# Fitting an antibody to a charged thioredoxin surface

The site on this thioredoxin domain-containing protein from Enterococcus mundtii mixes acidic, basic and nonpolar side chains. An antibody must cover the nonpolar ones while replacing the hydrogen bonds that buried charges lose with water. Nothing here has been made or assayed, so all structures and outcomes are computed.

Target: MVYIGRPTCPDCHEFEPVLRDVLNDASEKIFYYNTDEARKIDSKKLDDIAENLSIDAVPTLIKISDGEVIYKKSGKQTKASILEFLHFGDNGKEHESG

Starting antibody Fv: VH: QVQLQQPGAELVKPGASVKVSCKASGYTFTSYYVYWVKQRPGQGLEWIGRIYPSSGNTNYNQKFKGKATLTVDKSSSTAYMQLSSLTSEDSAVYYCAIKLVFEEPDMDYWGQGTSVTVSS VL: DIVMTQSQKFMSTSVGDRVSVTCKASQNVGNSLAWYQQKPGQSPKALIYSATNRYSGVPDRFTGSGSGTDFTLTISNVQSEDLAEYFCQQRYGLPFTFGAGTKLELK

Here is the predicted structure of the unmutated complex.
Amino acid sequence: MVYIGRPTCPDCHEFEPVLRDVLNDASEKIFYYNTDEARKIDSKKLDDIAENLSIDAVPTLIKISDGEVIYKKSGKQTKASILEFLHFGDNGKEHESG
Amino acid sequence: QVQLQQPGAELVKPGASVKVSCKASGYTFTSYYVYWVKQRPGQGLEWIGRIYPSSGNTNYNQKFKGKATLTVDKSSSTAYMQLSSLTSEDSAVYYCAIKLVFEEPDMDYWGQGTSVTVSS
Amino acid sequence: DIVMTQSQKFMSTSVGDRVSVTCKASQNVGNSLAWYQQKPGQSPKALIYSATNRYSGVPDRFTGSGSGTDFTLTISNVQSEDLAEYFCQQRYGLPFTFGAGTKLELK
């Protein structure tokens, strides 16, 4: 799971506390892709990633499986929407005992 | 202010070439792809290709390979599209465009379009 | 190439109506779809990205929906300034192809 954002984004500032609360309550982790830092490192690579993954704005949540984006949520999200994102593709797998 | 300035019209003869300019201002020209789009009545919008100004790297729609050539002049912040071996099928409005991603706010910008007319 | 099909070339409407413009992709493009408005004599203006998100400054009467292969742009409470041509574009894979357009006209 990847959260795509940047420190200079007002919408990201509003979204991040909501995301953090949901992740902490679910004991989940997410990889943070900081686009301000990515632009400093390699601007073309950032733009290619945006084009290849069809990322047109931030904040954005993506799920990747086998090298492909299988689910994407663009813009600020509610707690309910973040929960739906976290569970996308689980189809009852949370009830399985290891 | 972000602007993409294009000439309004180009009148050209069949078999000739034309070079359409797109002068950019108000953003970091070398950090974003410039896209080119063709529009004919009844054909809608056709994606021609893109160029990354800092590297000169291009991607073309296969339909336009051999027809369109994309270049940039970084010193003047100007993108160019050359159309070769012109026919009446090339008469159209041609747009340059950019997509500013990871800017506040994220925005699309289009030039005014250049009307290319191929006449005998 | 991914083919984008807008089955209606023209649609008639009245001010105050609700209209829906449809777009079908020839393969699954996820939500990597944009909508554009083009008024006569003007360049295209982007309205929607990622199938459902409005660009800054776009009125909330414009709503995008759908995913995968079937997409809809809905205009609620149509205004006279909404009389334009509407295009979808997939942003999933090169070349980033457009639909043929749907022209919205007054009855």
């Amino acid at each position: 799971m990847v959260y795509i954002g940047r420190p200079t984004c007002p919408d990201c500032h509003e979204f991040e506390p909501v995301l953090r609360d949901v992740l902490n309550d679910a004991s989940e982790k997410i990889f943070y892709y900081n686009t301000d830092e990515a632009r400093k490192i390699d601007s073309k690579k950032l733009d290619d990633i945006a084009e290849n993954l069809s990322i047109d704005a931030v904040p954005t949540l993506i799920k990747i499986s086998d090298g492909e984006v299988i689910y994407k949520k663009s813009g600020k999200q509610t707690k309910a929407s973040i929960l739906e994102f976290l569970h996308f593709g689980d189809n009852g797998k949370e009830h399985e005992s290891g | 202010q972000v602007q993409l300035q294009q000439p309004g019209a180009e009148l050209v003869k069949p078999g000739a070439s034309v070079k359409v300019s797109c002068k950019a201002s108000g953003y970091t020209f070398t950090s974003y792809y410039v896209y080119w789009v063709k529009q004919r009545p009844g054909q809608g919008l056709e994606w021609i290709g893109r160029i990354y100004p800092s590297s000169g790297n291009t991607n073309y729609n296969q339909k336009f390979k051999g027809k369109a050539t994309l270049t940039v002049d970084k010193s003047s912040s100007t993108a160019y599209m050359q159309l070769s071996s012109l026919t009446s099928e090339d008469s159209a409005v041609y747009y340059c465009a950019i997509k500013l991603v990871f800017e506040e706010p994220d925005m699309d910008y289009w030039g005014q379009g250049t009307s290319v007319t191929v006449s005998s | 190439d991914i083919v984008m099909t807008q089955s209606q070339k023209f649609m008639s409407t009245s001010v105050g109506d609700r209209v829906s413009v449809t777009c079908k992709a020839s393969q699954n493009v996820g939500n990597s779809l944009a909508w554009y408005q083009q008024k006569p004599g003007q360049s295209p203006k982007a309205l929607i990205y990622s199938a459902t998100n409005r660009y800054s400054g776009v009125p909330d009467r414009f709503t995008g929906s759908g995913s995968g292969t079937d997409f809809t742009l809905t205009i609620s409470n149509v205004q006279s300034e909404d009389l334009a041509e509407y295009f979808c574009q997939q942003r999933y894979g090169l070349p980033f192809t457009f639909g043929a357009g749907t022209k919205l006209e007054l009855k």

Numbering is sequential along each chain. Antibody residues are marked heavy or light; unmarked ones are the target's. The baseline is the best design so far.

## Candidate 1

A colleague expects heavy Ser31 to Gly, Tyr33 to Thr and Ser55 to Leu, with light Phe96 to Tyr, to weaken binding. Do you agree?

Prediction: Yes, greatly, and no reliable pose emerges. Losing heavy Tyr33's hydrogen bond to Asp48 may matter, since the other three residues only graze the target, but no mutation is isolated.

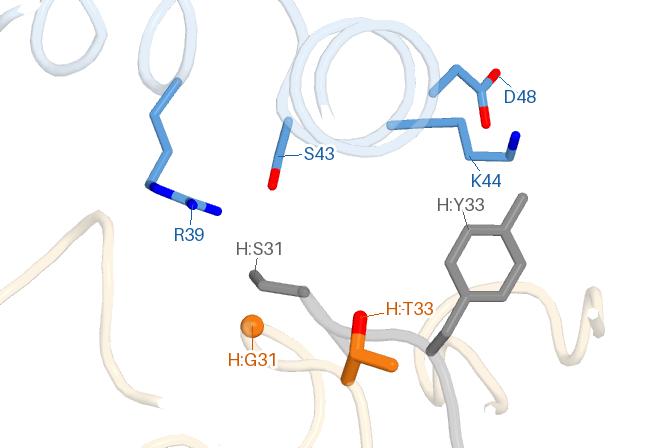
Heavy Ser31 to Gly and Tyr33 to Thr near Arg39, Ser43, Lys44 and Asp48, with old side chains gray, new ones orange and target residues blue. Here and below, any dashes link polar atoms that lie close in one sampled model; the discussion ignores those that don't recur across predictions.

## Candidate 2

Is heavy Ser55 to Gln harmful or helpful?

Prediction: Helpful, and it becomes the baseline. In CDR-H2, serine hardly reaches Lys44, while the longer glutamine packs against it. That apparently outweighs contacts lost from CDR-H3 to Ile55 and Arg6.

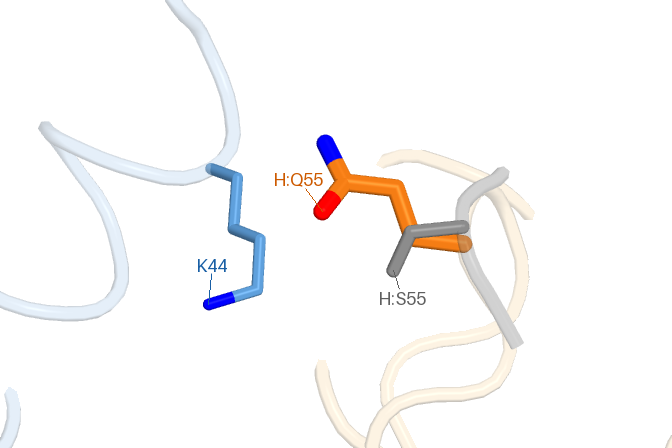
Heavy Ser55 to Gln beside Lys44.

## Candidate 3

Does heavy Ser31 to Met do anything to binding?

Prediction: Yes, it weakens it, so the baseline stands. This CDR-H1 serine brushes Arg39, Ser43 and Asp47. Methionine packs against Arg39 and hydrogen-bonds to it through its backbone, gains that leave the decline unexplained.

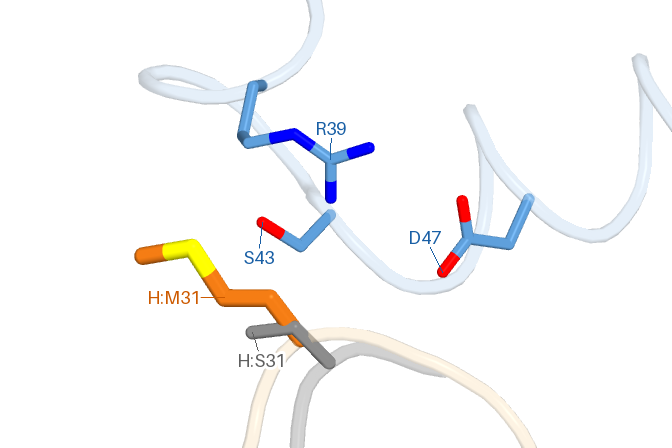
Heavy Ser31 to Met with Arg39, Ser43 and Asp47.

## Candidate 4

If the antibody carried heavy Tyr35 to Asn, would binding get stronger?

Prediction: No, it would weaken sharply, leaving no dependable model. The CDR-H1 tyrosine packs against Glu51 and hydrogen-bonds to it. Asparagine can donate such bonds but is probably too short.

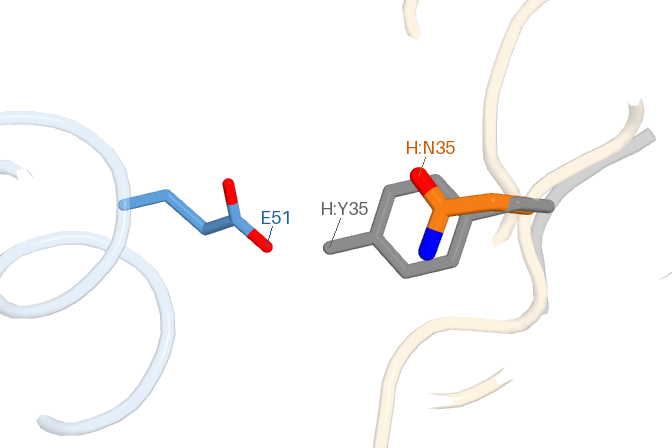
Heavy Tyr35 to Asn beside Glu51.

## Candidate 5

You are considering ordering light Tyr49 to Lys. Does it bind better or worse than the baseline?

Prediction: Far worse, with an uncertain pose. This framework tyrosine rests on Asp56, Ala57 and Ser74. Lysine offers a complementary charge, but in this setting that seemingly cannot replace the ring's packing.

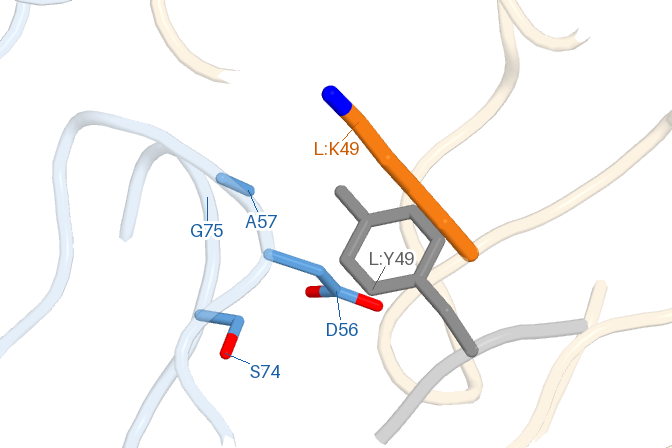
Light Tyr49 to Lys with Asp56, Ala57, Ser74 and Gly75.

## Candidate 6

Is heavy Phe102 to Asp affinity-enhancing, affinity-reducing or neutral?

Prediction: Strongly affinity-reducing, with no convincing complex. The CDR-H3 phenylalanine nestles among Thr35, Leu46, Ala50 and Val58. Aspartate would remove that packing and likely bury a charge in nonpolar surroundings.

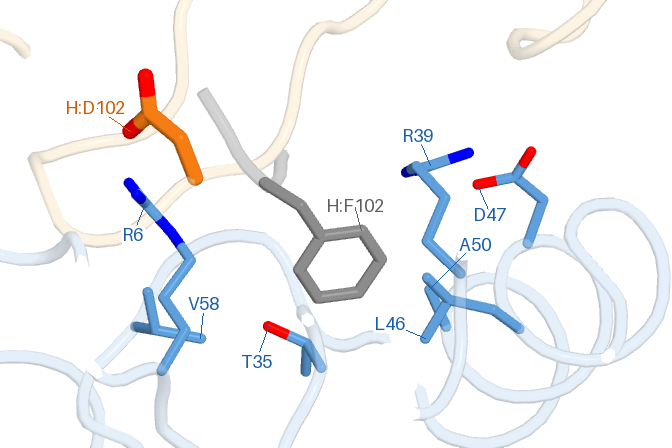
Heavy Phe102 to Asp, laid onto the baseline pose, with Arg6, Thr35, Leu46, Ala50 and Val58.

## Candidate 7

Your colleague thinks heavy Tyr52 to Arg binds more poorly than the baseline. Is that so?

Prediction: Yes, much more poorly, and its placement is unclear. The CDR-H2 tyrosine packs against Lys44 and Asp47 and hydrogen-bonds to Ser43, Asp47 and the Lys44 backbone. Flexible arginine probably cannot reproduce that geometry.

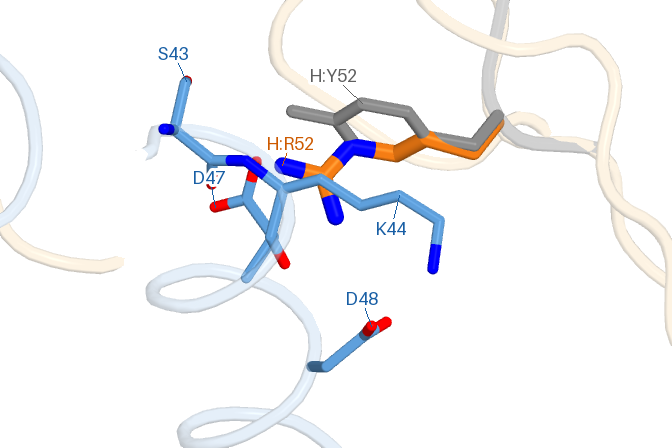
Heavy Tyr52 to Arg, laid onto the baseline pose, with Ser43, Lys44, Asp47 and Asp48.

## Candidate 8

Is combining heavy Ser31 to Met with light Tyr49 to Lys, Asn53 to Leu and Phe96 to Tyr harmful or helpful?

Prediction: Helpful, and all four enter the baseline. Heavy Met31 packs against Ser43, with backbone hydrogen bonds to it and Arg39. Light Lys49 hydrogen-bonds to the backbone of Asp56, although heavy Lys99 loses its salt bridge to that residue. In CDR-L2, light Leu53 gives up a hydrogen bond to Ser74 and covers Ser74 and Gly75. In CDR-L3, light Tyr96 turns a glancing contact with Glu51 into packing and a hydrogen bond.

The first two mutations each lose alone, so context evidently matters, and no single change can claim the gain.

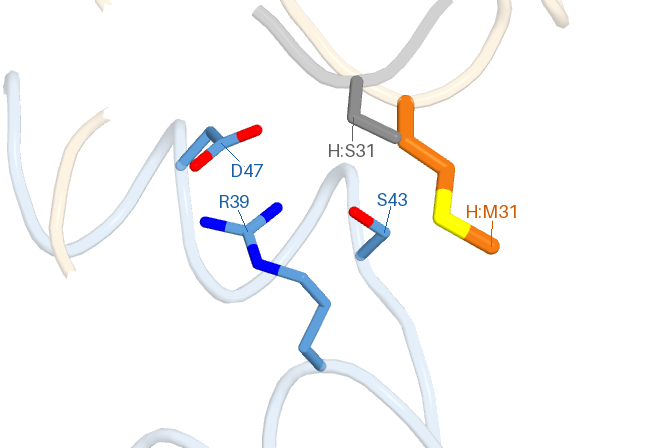
Heavy Ser31 to Met with Arg39, Ser43 and Asp47.

## Candidate 9

Does heavy Tyr52 to Phe affect binding at all?

Prediction: Yes, it weakens it severely, and no trustworthy pose remains. The ring survives but the hydroxyl goes, suggesting that its hydrogen bonds around Ser43, Lys44 and Asp47 are needed alongside the packing.

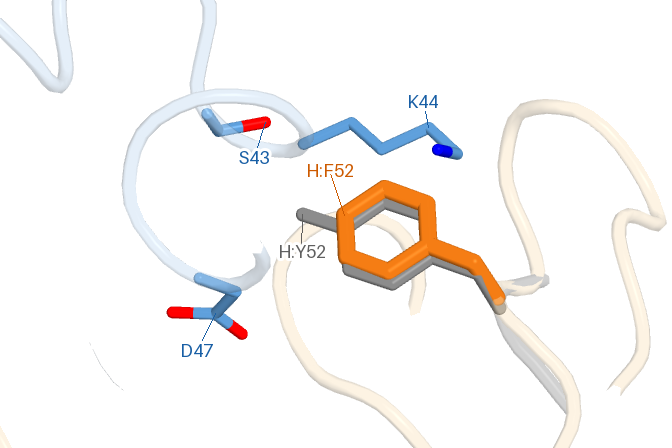
Heavy Tyr52 to Phe with Ser43, Lys44 and Asp47.

## Candidate 10

Would heavy Tyr33 to Trp make binding stronger?

Prediction: No, much weaker, without a settled pose. The CDR-H1 tyrosine lies against Asp47 and hydrogen-bonds to Asp48. Tryptophan is bulkier and probably presents its donor in the wrong place.

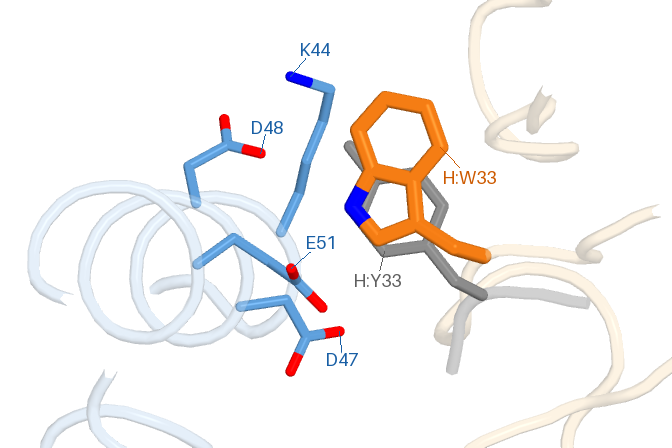
Heavy Tyr33 to Trp with Lys44, Asp47, Asp48 and Glu51.

## Candidate 11

Before you order heavy Tyr35 to Trp, should you expect better or worse binding?

Prediction: Far worse, and the model cannot place it securely. With both asparagine and tryptophan losing here, Glu51 seems to need a donor at tyrosine's particular reach.

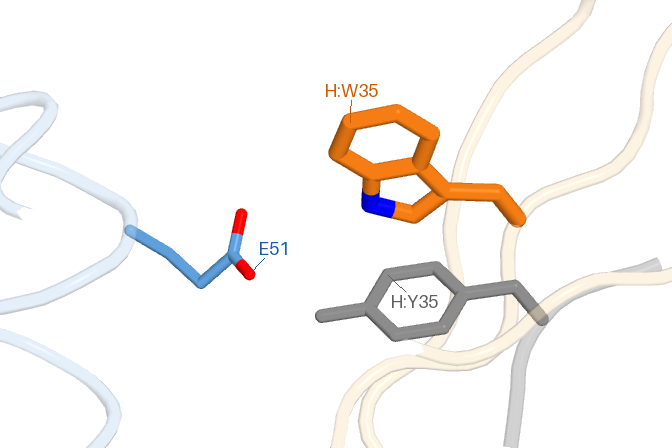
Heavy Tyr35 to Trp beside Glu51.

## Candidate 12

How would you categorise the effect on affinity of heavy Lys99 to Asp and Glu104 to Ser, with light Lys49 to Tyr and Tyr92 to Leu?

Prediction: Strongly affinity-reducing, with no credible pose. The CDR-H3 mutations remove salt bridges from heavy Lys99 to Glu51 and heavy Glu104 to Arg6, and the new aspartate may repel Glu51. Light Lys49's bond to Asp56 is also at stake, whereas light Tyr92 binds Ser54 through its backbone, which leucine could preserve. Their shares cannot be separated.

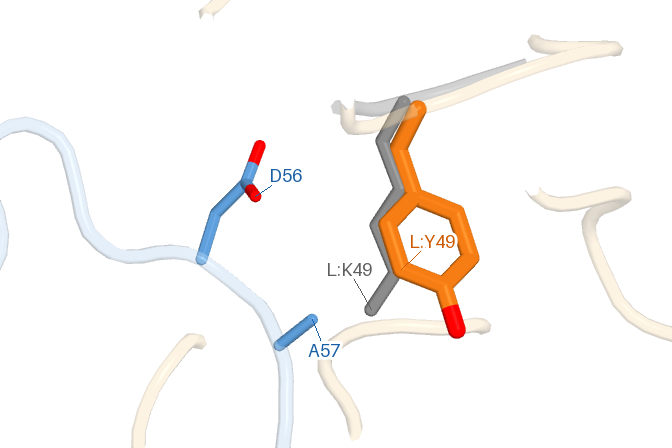
Light Lys49 to Tyr, laid onto the baseline pose, with Asp56 and Ala57.

## Candidate 13

Your colleague suspects that light Ser50 to Asn lowers affinity. What is your opinion?

Prediction: It does, by a wide margin. The CDR-L2 serine hydrogen-bonds to Asp56, whereas asparagine turns to Ser74, and CDR-L1 loses bonds to Ser74 and Lys72 while gaining one to Ser54. The larger side chain may disturb this polar network.

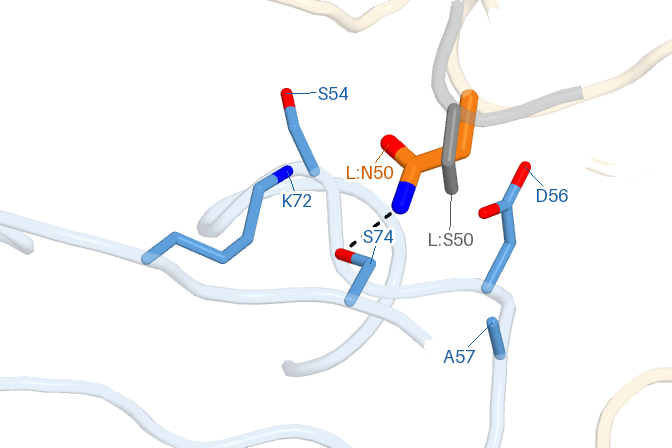
Light Ser50 to Asn with Ser54, Asp56, Ala57, Lys72 and Ser74.

## Candidate 14

Does heavy Tyr32 to Ile harm or help?

Prediction: It helps, and joins the baseline. The CDR-H1 tyrosine packs against Arg39, while isoleucine merely skims Asp47. The benefit may be indirect: heavy Tyr33, heavy Glu104 and light Lys49 gain packing on Glu51, Arg6 and Ala57 respectively, though other contacts disappear.

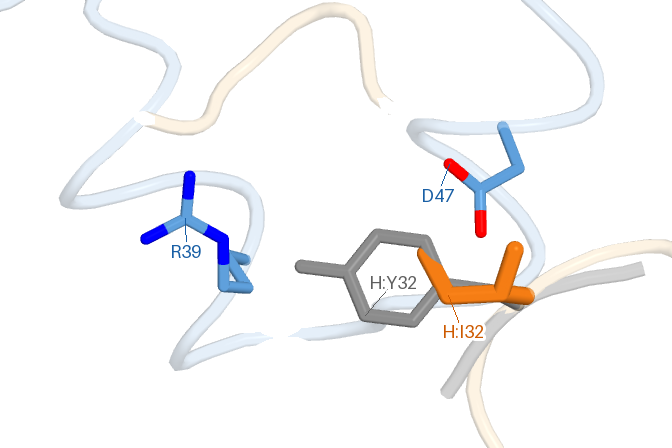
Heavy Tyr32 to Ile with Arg39 and Asp47.

## Candidate 15

Does heavy Tyr33 to Asn change binding?

Prediction: Yes, it weakens it greatly, leaving the pose in doubt. Asparagine likely cannot both cover Asp47 and Glu51 and reach Asp48. Together with the tryptophan result, this points to tyrosine's shape and hydroxyl.

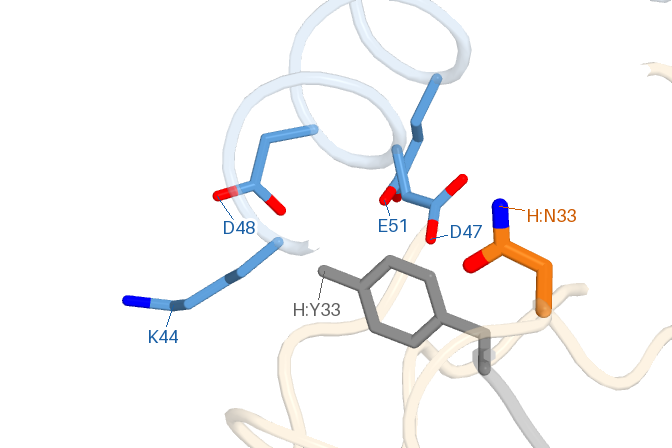
Heavy Tyr33 to Asn with Lys44, Asp47, Asp48 and Glu51.

## What the predictions favor

Candidate 14 is the best overall, with a confidently modelled interface and far better predicted binding than the start. It carries heavy Met31, Ile32 and Gln55 and light Lys49, Leu53 and Tyr96.

Final design: VH: QVQLQQPGAELVKPGASVKVSCKASGYTFTMIYVYWVKQRPGQGLEWIGRIYPSQGNTNYNQKFKGKATLTVDKSSSTAYMQLSSLTSEDSAVYYCAIKLVFEEPDMDYWGQGTSVTVSS VL: DIVMTQSQKFMSTSVGDRVSVTCKASQNVGNSLAWYQQKPGQSPKALIKSATLRYSGVPDRFTGSGSGTDFTLTISNVQSEDLAEYFCQQRYGLPYTFGAGTKLELK

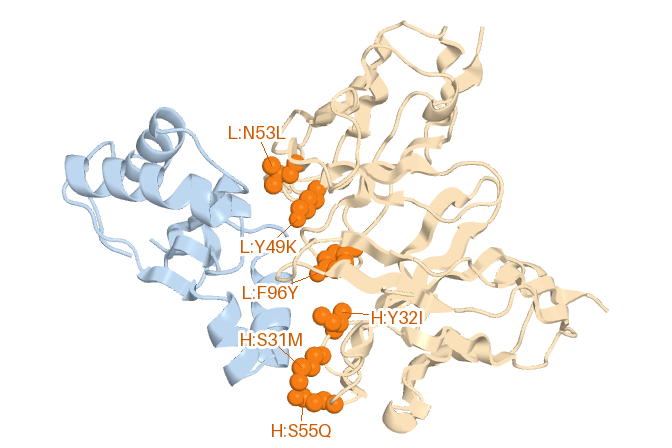
The final complex, with the target pale blue, the antibody pale orange and side chains that differ from the start as orange spheres.

The predictions favor tyrosines at heavy 33, 35 and 52, supplying rings and hydroxyls to the helix bearing Asp47, Asp48 and Glu51. They favor heavy Phe102 in the nonpolar pocket, small polar light Ser50 beside Asp56, and heavy Gln55 reaching Lys44. Complementary charges complete the modelled interface: heavy Arg50 and Lys99 meet Glu51, light Arg91 meets Asp56, and heavy Glu103 and Glu104 meet Arg39 and Arg6.

They disfavor replacing those three tyrosines, charging the pocket or enlarging light Ser50 to asparagine. Heavy Met31 and light Lys49 are supported only in combination with light Leu53 and Tyr96, so avoid adopting either alone.